The target is an HTH gntR-type domain-containing protein from Actinomycetes.

Target sequence: MNFQPDAEIDHEGPVTPYQQLAGILRARIKRGDWQPNRAISSETQLVQQYGLARTTVRRAIAVLVEEGLVFTVPQRGTYVAPQPEGSDGE

Starting nanobody, numbered sequentially along its chain: QVQLQESGGGLVQAGGSLRLSCAASGRTSGIKTMGWFRKAPGKEREFVAAIHLRTGSTYYADSVKGRFAFSRDNAKNTVYLQMNSLKPEDTAVYYCVAVGVERDDDGGLQLYDYWGQGTQVTVSS

Here is the predicted structure of the unmutated complex.
């Protein structure tokens, strides 16, 4: 999924909001909004910014965690993971 | 479902050392991060340290940096926190925590936080 980093959630389209948020956050990380080992926006900030339920935000984060792009430290934040060399989307 | 069991707490004099252990059991394949928090009476629960299991990157609260160190047993789902140069302000219940990703019934991914029951560390002056 290729989302623009400044996209807004489309509640009427066929892609679920959590998939859209995962795509948007991936694009924001790729753009450099957060550097490796730095926290991304908090769950509360993402809820407020995108108008999504906390469970939806956490599902989007789970997608990024499973991909290895971010990792979560409870009650501290979600951080951009250091990327392995030669990352090509495997 | 994941269970976390802490051990290694106790009473120690200031300047002393303790090593905490946390063993994970159950469905551990989805665990991505493990860490430690502590709760002192009258204070909110505070981050101590974390390790990202895939990369081995470690993170420490400023208050423990240089004194506490993570390690893990490659053959077991166990992490350790070596606590050196202990101070009375380190007195707290220490909780092991893990964050995992699991697939729910509809195939969607979910984040789960797992917490241990805590082990008491008391540092006397």
């Amino acid at each position: 999924m290729n989302f623009q980093p400044d996209a807004e959630i489309d509640h009427e389209g066929p892609v679920t909001p959590y998939q859209q948020l995962a795509g948007i956050l991936r694009a924001r990380i790729k753009r450099g909004d957060w550097q490796p080992n730095r926290a991304i926006s908090s769950e509360t900030q993402l809820v407020q910014q995108y108008g999504l339920a906390r469970t939806t935000v956490r599902r989007a984060i789970a997608v990024l965690v499973e991909e290895g792009l971010v990792f979560t430290v409870p009650q501290r934040g979600t951080y951009v993971a250091p990327q392995p060399e030669g990352s090509d989307g495997e | 479902q994941v269970q976390l069991q802490e051990s290694g707490g106790g009473l120690v004099q200031a300047g002393g050392s303790l090593r905490l252990s946390c063993a994970a059991s159950g469905r551990t394949s989805g665990i991505k991060t493990m860490g430690w928090f502590r709760k002192a009476p009258g204070k909110e629960r505070e981050f101590v340290a974390a390790i990202h299991l895939r990369t081995g990157s470690t993170y420490y609260a400023d208050s423990v940096k240089g004194r506490f160190a993570f390690s893990r047993d490659n053959a077991k789902n166990t992490v350790y926190l070596q606590m050196n140069s202990l101070k009375p302000e380190d007195t707290a219940v220490y909780y092991c925590v893990a964050v995992g990703v699991e697939r729910d019934d509809d195939g969607g991914l979910q984040l789960y936080d797992y917490w241990g029951q805590g082990t008491q560390v008391t540092v006397s002056s």

Every structure and binding outcome here is a computer prediction, and none is measured in the lab.

Does changing the binder's glutamine 110 to asparagine and aspartate 113 to glutamate improve binding?

Prediction: No, modelled binding is about the same. In the binder's CDR3 loop, either amide at 110 only grazes target Arg59 and Ala62. The longer Glu113 reaches target Pro74 more fully, without evident benefit, so the starting design stays.

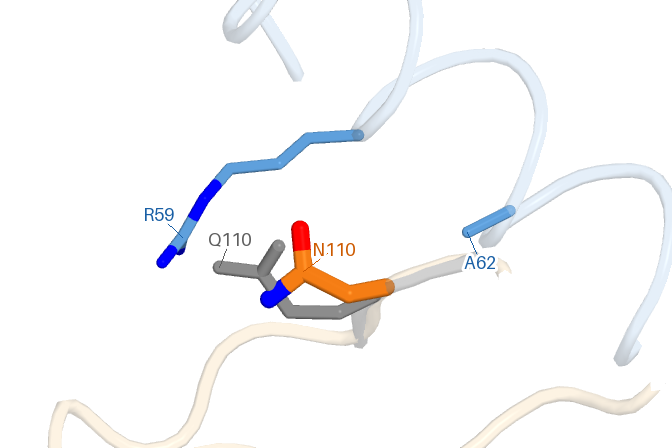
Glutamine 110 to asparagine beside target Arg59 and Ala62, with the old side chain gray, the new one orange and target residues blue. Throughout, dashed lines are the polar contacts of just the one model drawn; the description keeps to bonds found in a majority of the models.

Does changing histidine 52 to leucine, leucine 109 to asparagine, leucine 111 to threonine and aspartate 113 to proline leave binding intact?

Prediction: No, it severely impairs predicted binding. The two original leucines cover a target helix, including Ile61, Ala62, Val63 and Val65. Polar replacements probably suit that greasy surface poorly, though this candidate cannot be placed reliably.

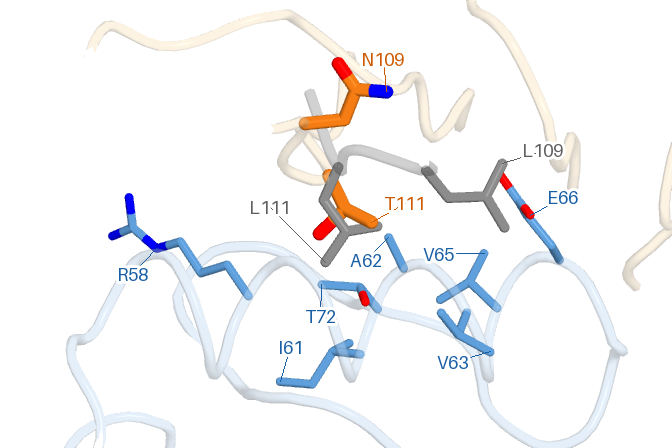
Leucine 111 to threonine and leucine 109 to asparagine, with target Ile61, Ala62, Val63 and Val65.

Do lysine 32 to tryptophan, histidine 52 to leucine, glutamine 110 to tryptophan and leucine 111 to glutamate strengthen or weaken binding?

Prediction: They are expected to weaken it. The new arrangement is uncertain, but tryptophan cannot reproduce the salt bridge from Lys32, in CDR1, to target Glu66. Glutamate also brings a charge to Leu111's largely nonpolar site.

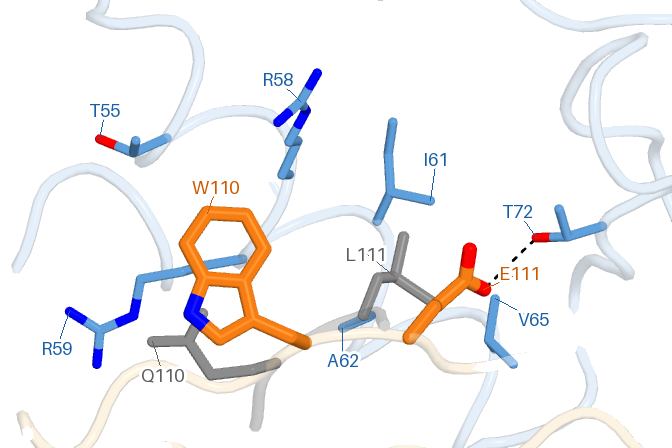
Leucine 111 to glutamate and glutamine 110 to tryptophan, with target Arg58, Arg59, Ile61 and Val65.

Is valine 101 to lysine with glutamine 110 to arginine an upgrade?

Prediction: No, a large downgrade, with no dependable placement. Binder Val101 originally rests against target Val65, and Gln110 lies near target Arg59. Positive charges may be unwelcome beside a hydrophobic residue and an arginine.

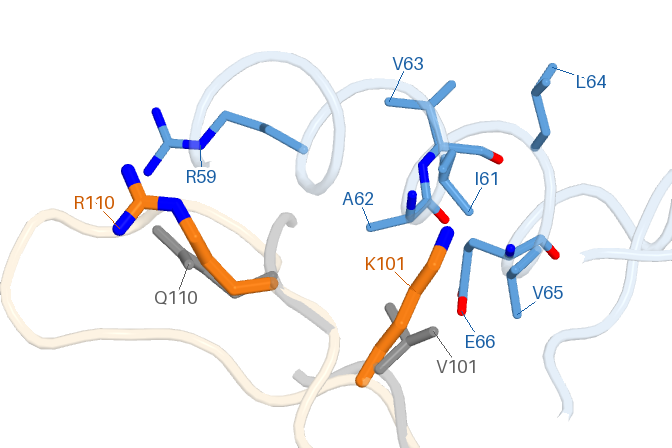
Glutamine 110 to arginine and valine 101 to lysine, overlaid on the earlier design's pose, with target Arg59, Ala62 and Val65.

Do histidine 52 to tyrosine, serine 57 to phenylalanine, valine 97 to arginine and glutamine 110 to tryptophan represent an improvement?

Prediction: No, a regression. Before the changes, binder His52 meets target Phe71, and the framework's Val97 meets target Pro74. Every replacement is larger, so crowding is plausible, but the resulting geometry is too uncertain to tell.

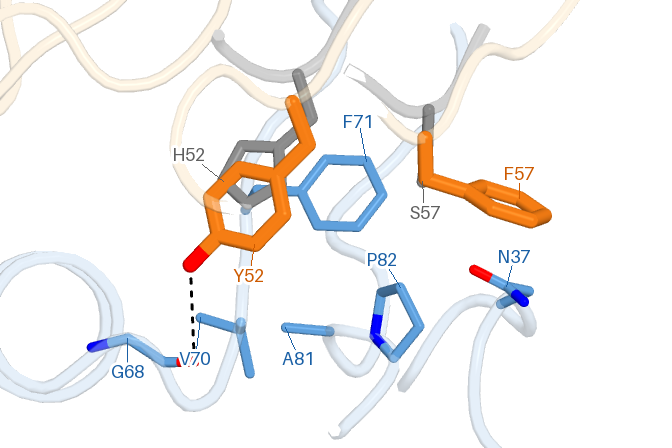
Histidine 52 to tyrosine and serine 57 to phenylalanine, with target Asn37, Phe71 and Pro82.

Does binding survive histidine 52 to alanine and glycine 56 to aspartate?

Prediction: Yes, computed binding is essentially untouched. In CDR2, little Ala52 still contacts target Phe71, suggesting that the histidine ring is dispensable. Neither residue at 56 engages the target steadily. The starting nanobody remains the best design so far.

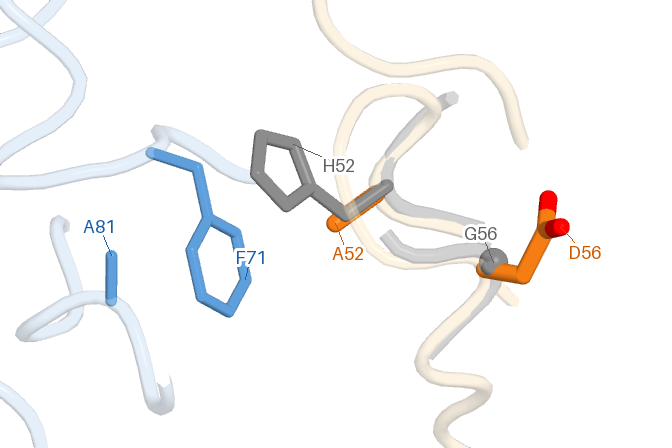
Histidine 52 to alanine and glycine 56 to aspartate, with target Phe71 and Ala81.

Is binding stronger or weaker with arginine 54 to histidine, serine 57 to asparagine, valine 101 to isoleucine and aspartate 104 to arginine?

Prediction: It is modelled as far weaker. Originally, binder Arg54 hydrogen-bonds to the backbone of target Gly68, and binder Asp104 pairs with target Arg59. Shortening the first and reversing the second's charge could undo both interactions, although the new contacts are unresolved.

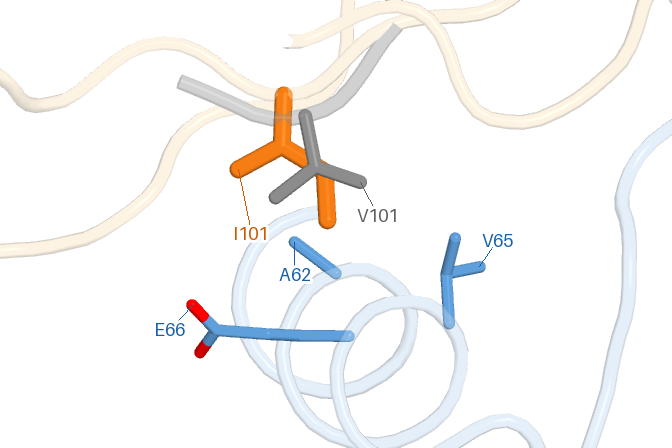
Valine 101 to isoleucine, with target Ala62, Val65 and Glu66.

Is serine 57 to aspartate with tyrosine 112 to serine an upgrade?

Prediction: No, a downgrade. Before and after, position 57 only brushes target Pro82, and 112 has no lasting target contact. The contacts do not explain this result.

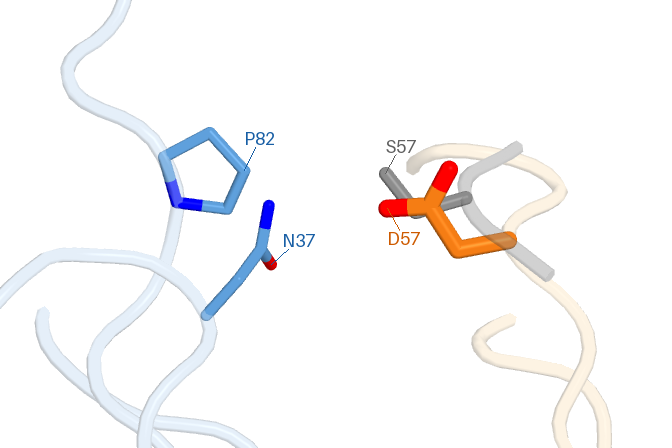
Serine 57 to aspartate, with target Asn37 and Pro82.

Do histidine 52 to alanine, threonine 55 to valine, glycine 108 to tyrosine and glutamine 110 to asparagine improve binding?

Prediction: Yes, a computed improvement. Where glycine offered almost nothing, binder Tyr108 lays a ring against target Tyr18 and Arg59. Nonpolar Val55 picks up target Pro82, which threonine did not hold. Asn110 hydrogen-bonds to target Arg59, while Ala52 keeps target Phe71.

The changes at 52 and 110 appeared in neutral candidates, which hints that the added surface at 55 and 108 helps, but neither is isolated. All four carry forward into the best design so far.

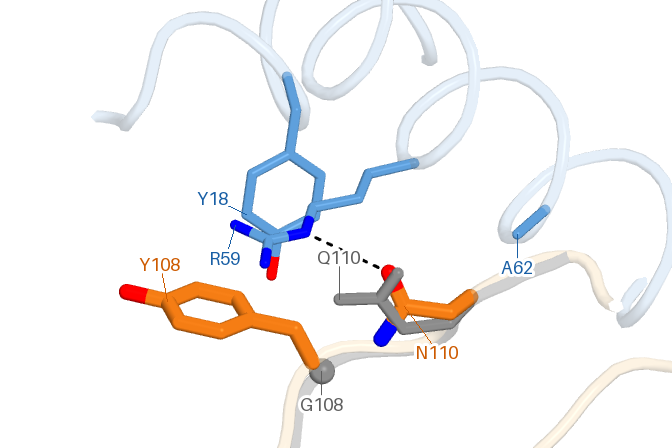
Glycine 108 to tyrosine and glutamine 110 to asparagine, with target Tyr18, Arg59 and Ala62.

Do glycine 56 to aspartate and aspartate 113 to glutamate leave binding intact?

Prediction: Yes, and predicted binding improves. Asp56 finds no steady partner on the target. Glu113 stays against target Pro74 but gives up the salt bridge that Asp113 had by now formed with target Arg58, and binder Leu109 loses target Ala62.

These contacts do not account for the gain. Each change appeared earlier in a neutral candidate, so their effect may depend on the surrounding sequence. Both join the best design so far.

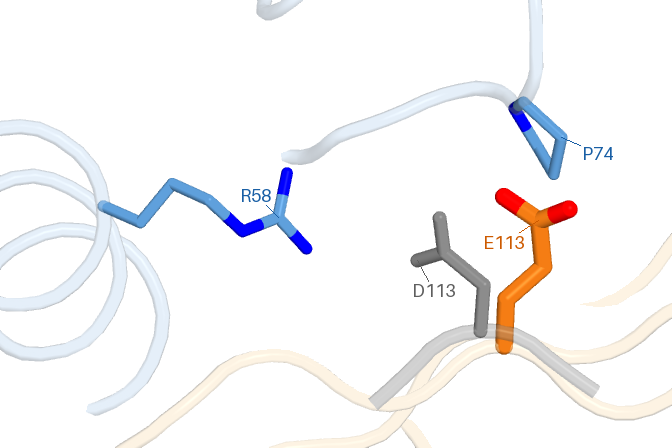
Aspartate 113 to glutamate, with target Arg58 and Pro74.

Do lysine 32 to histidine, valine 55 to serine, serine 57 to threonine and asparagine 110 to glutamate strengthen or weaken binding?

Prediction: They are expected to weaken it greatly. Shorter and mostly uncharged, His32 keeps target Val65 but loses the salt bridge to target Glu66. Ser55 also lets go of target Pro82, and either loss could matter.

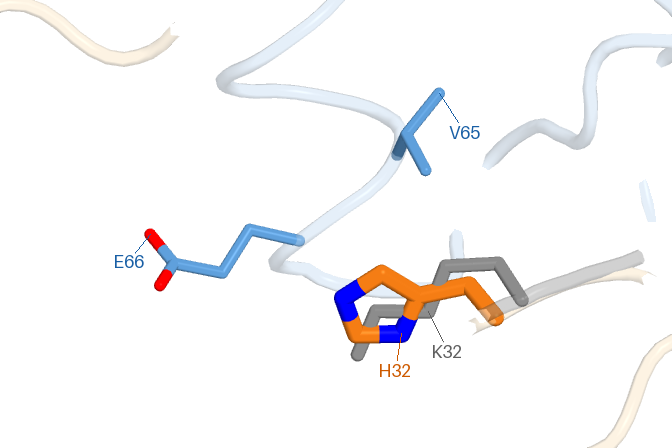
Lysine 32 to histidine, with target Val65 and Glu66.

Is lysine 32 to leucine with alanine 52 to tryptophan an upgrade?

Prediction: No, a steep downgrade. Leu32 touches target Val65 but has no charge to offer target Glu66. Trp52 trades target Phe71 for Gly68 and Ala81, perhaps because it cannot fit where alanine sat.

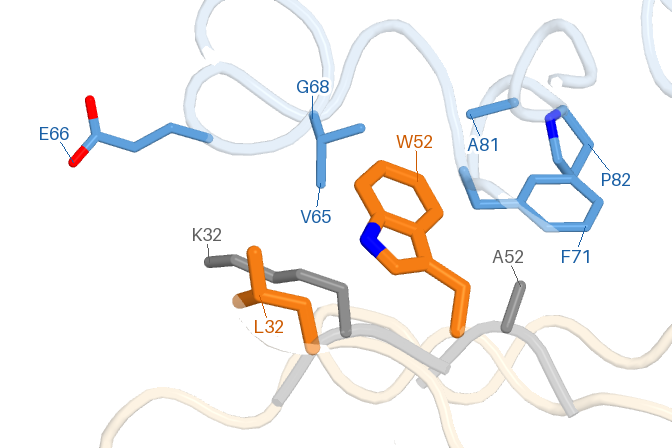
Lysine 32 to leucine and alanine 52 to tryptophan, with target Val65, Glu66, Gly68, Phe71 and Ala81.

Are lysine 32 to proline, tyrosine 59 to asparagine, tyrosine 108 to tryptophan and leucine 111 to methionine an improvement?

Prediction: No, a major regression. Pro32 forfeits the salt bridge. Asn59 hardly reaches target Asn37 and Phe71, whereas tyrosine leaned on both and hydrogen-bonded to the former. Met111 loses target Arg58 and Val65, while Trp108 retains tyrosine's partners. The damage may well be shared.

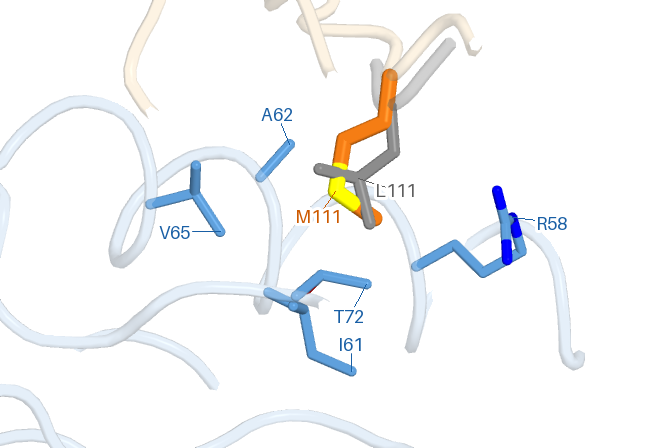
Leucine 111 to methionine, with target Arg58, Ile61, Ala62 and Val65.

Does binding survive lysine 32 to histidine, methionine 34 to isoleucine, serine 57 to isoleucine and asparagine 110 to glutamine?

Prediction: No, modelled binding suffers badly. Ile57 settles against target Pro82, and positions 34 and 110 still make little or no contact. His32 again loses target Glu66, the likeliest visible cause.

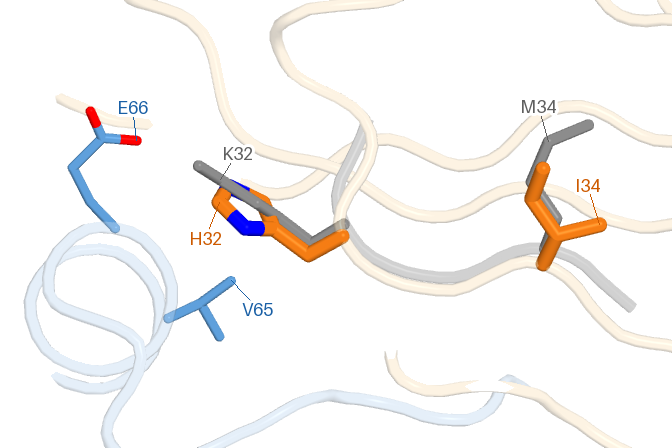
Lysine 32 to histidine and methionine 34 to isoleucine, with target Val65 and Glu66.

Do tyrosine 108 to tryptophan and leucine 111 to proline strengthen or weaken binding?

Prediction: Computed binding weakens sharply. Trp108 still meets target Tyr18 and Arg59, but Pro111 merely skims the helix that leucine covered. Binder Val97 also loses target Pro74, and binder Val99 loses target Thr72, suggesting that proline's constrained backbone reshapes CDR3.

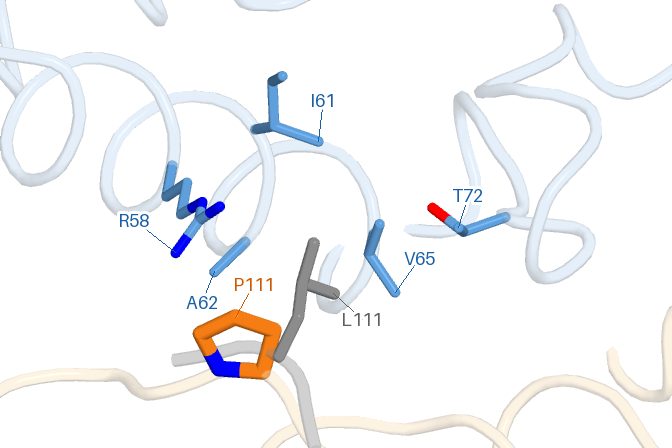
Leucine 111 to proline, with target Arg58, Ile61, Ala62 and Val65.

Is leucine 109 to isoleucine with glutamate 113 to lysine an upgrade?

Prediction: No, a big downgrade. Ile109 keeps target Val63 and Glu66 and adds Ala62, while Lys113 still meets target Pro74. The trouble may lie elsewhere: binder Lys32 loses its salt bridge to target Glu66, which pairs with binder Arg103 instead, and binder Leu111 slips off target Ile61.

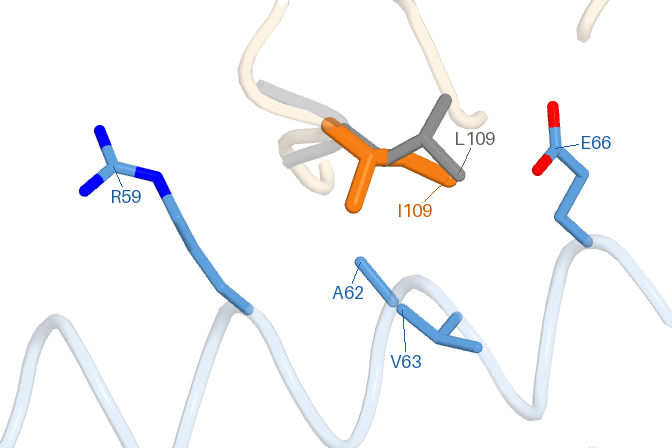
Leucine 109 to isoleucine, with target Arg59, Ala62, Val63 and Glu66.

The best design overall carries histidine 52 to alanine, threonine 55 to valine, glycine 56 to aspartate, glycine 108 to tyrosine, glutamine 110 to asparagine and aspartate 113 to glutamate. It is predicted to be far better than the start, with moderate confidence in its interface.

Final sequence: QVQLQESGGGLVQAGGSLRLSCAASGRTSGIKTMGWFRKAPGKEREFVAAIALRVDSTYYADSVKGRFAFSRDNAKNTVYLQMNSLKPEDTAVYYCVAVGVERDDDGYLNLYEYWGQGTQVTVSS

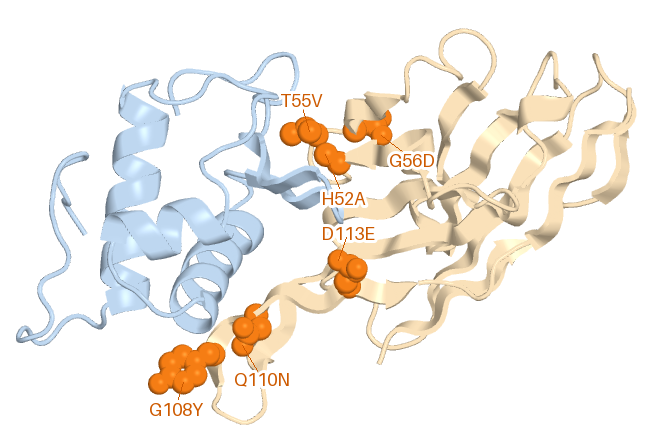
The whole final complex, with the target pale blue, the binder pale orange and side chains that differ from the start as orange spheres.

For this target, the predictions favor hydrophobic binder residues along the helix spanning target Arg58 to Glu66: Val101, Leu109 and especially Leu111. They also favor a long, positive Lys32 paired with target Glu66. Every candidate replacing Lys32 or Leu111 fares worse, though always alongside other changes.

On the target's strand, the favored design sets Val97, Val99 and Glu113 against Pro74, and Phe47 against Val73 and Arg76, while binder Thr33 hydrogen-bonds to the backbone. Binder Tyr59 and a modest side chain at 52 cover target Phe71. Extra contact looks useful from a nonpolar Val55 on target Pro82 and an aromatic Tyr108 on target Tyr18 and Arg59.

The predictions disfavor combinations that remove the charge at binder position 32, put polar residues or proline at 111, add bulk at 52, or introduce positive charges at 97, 101, 104, 110 or 113.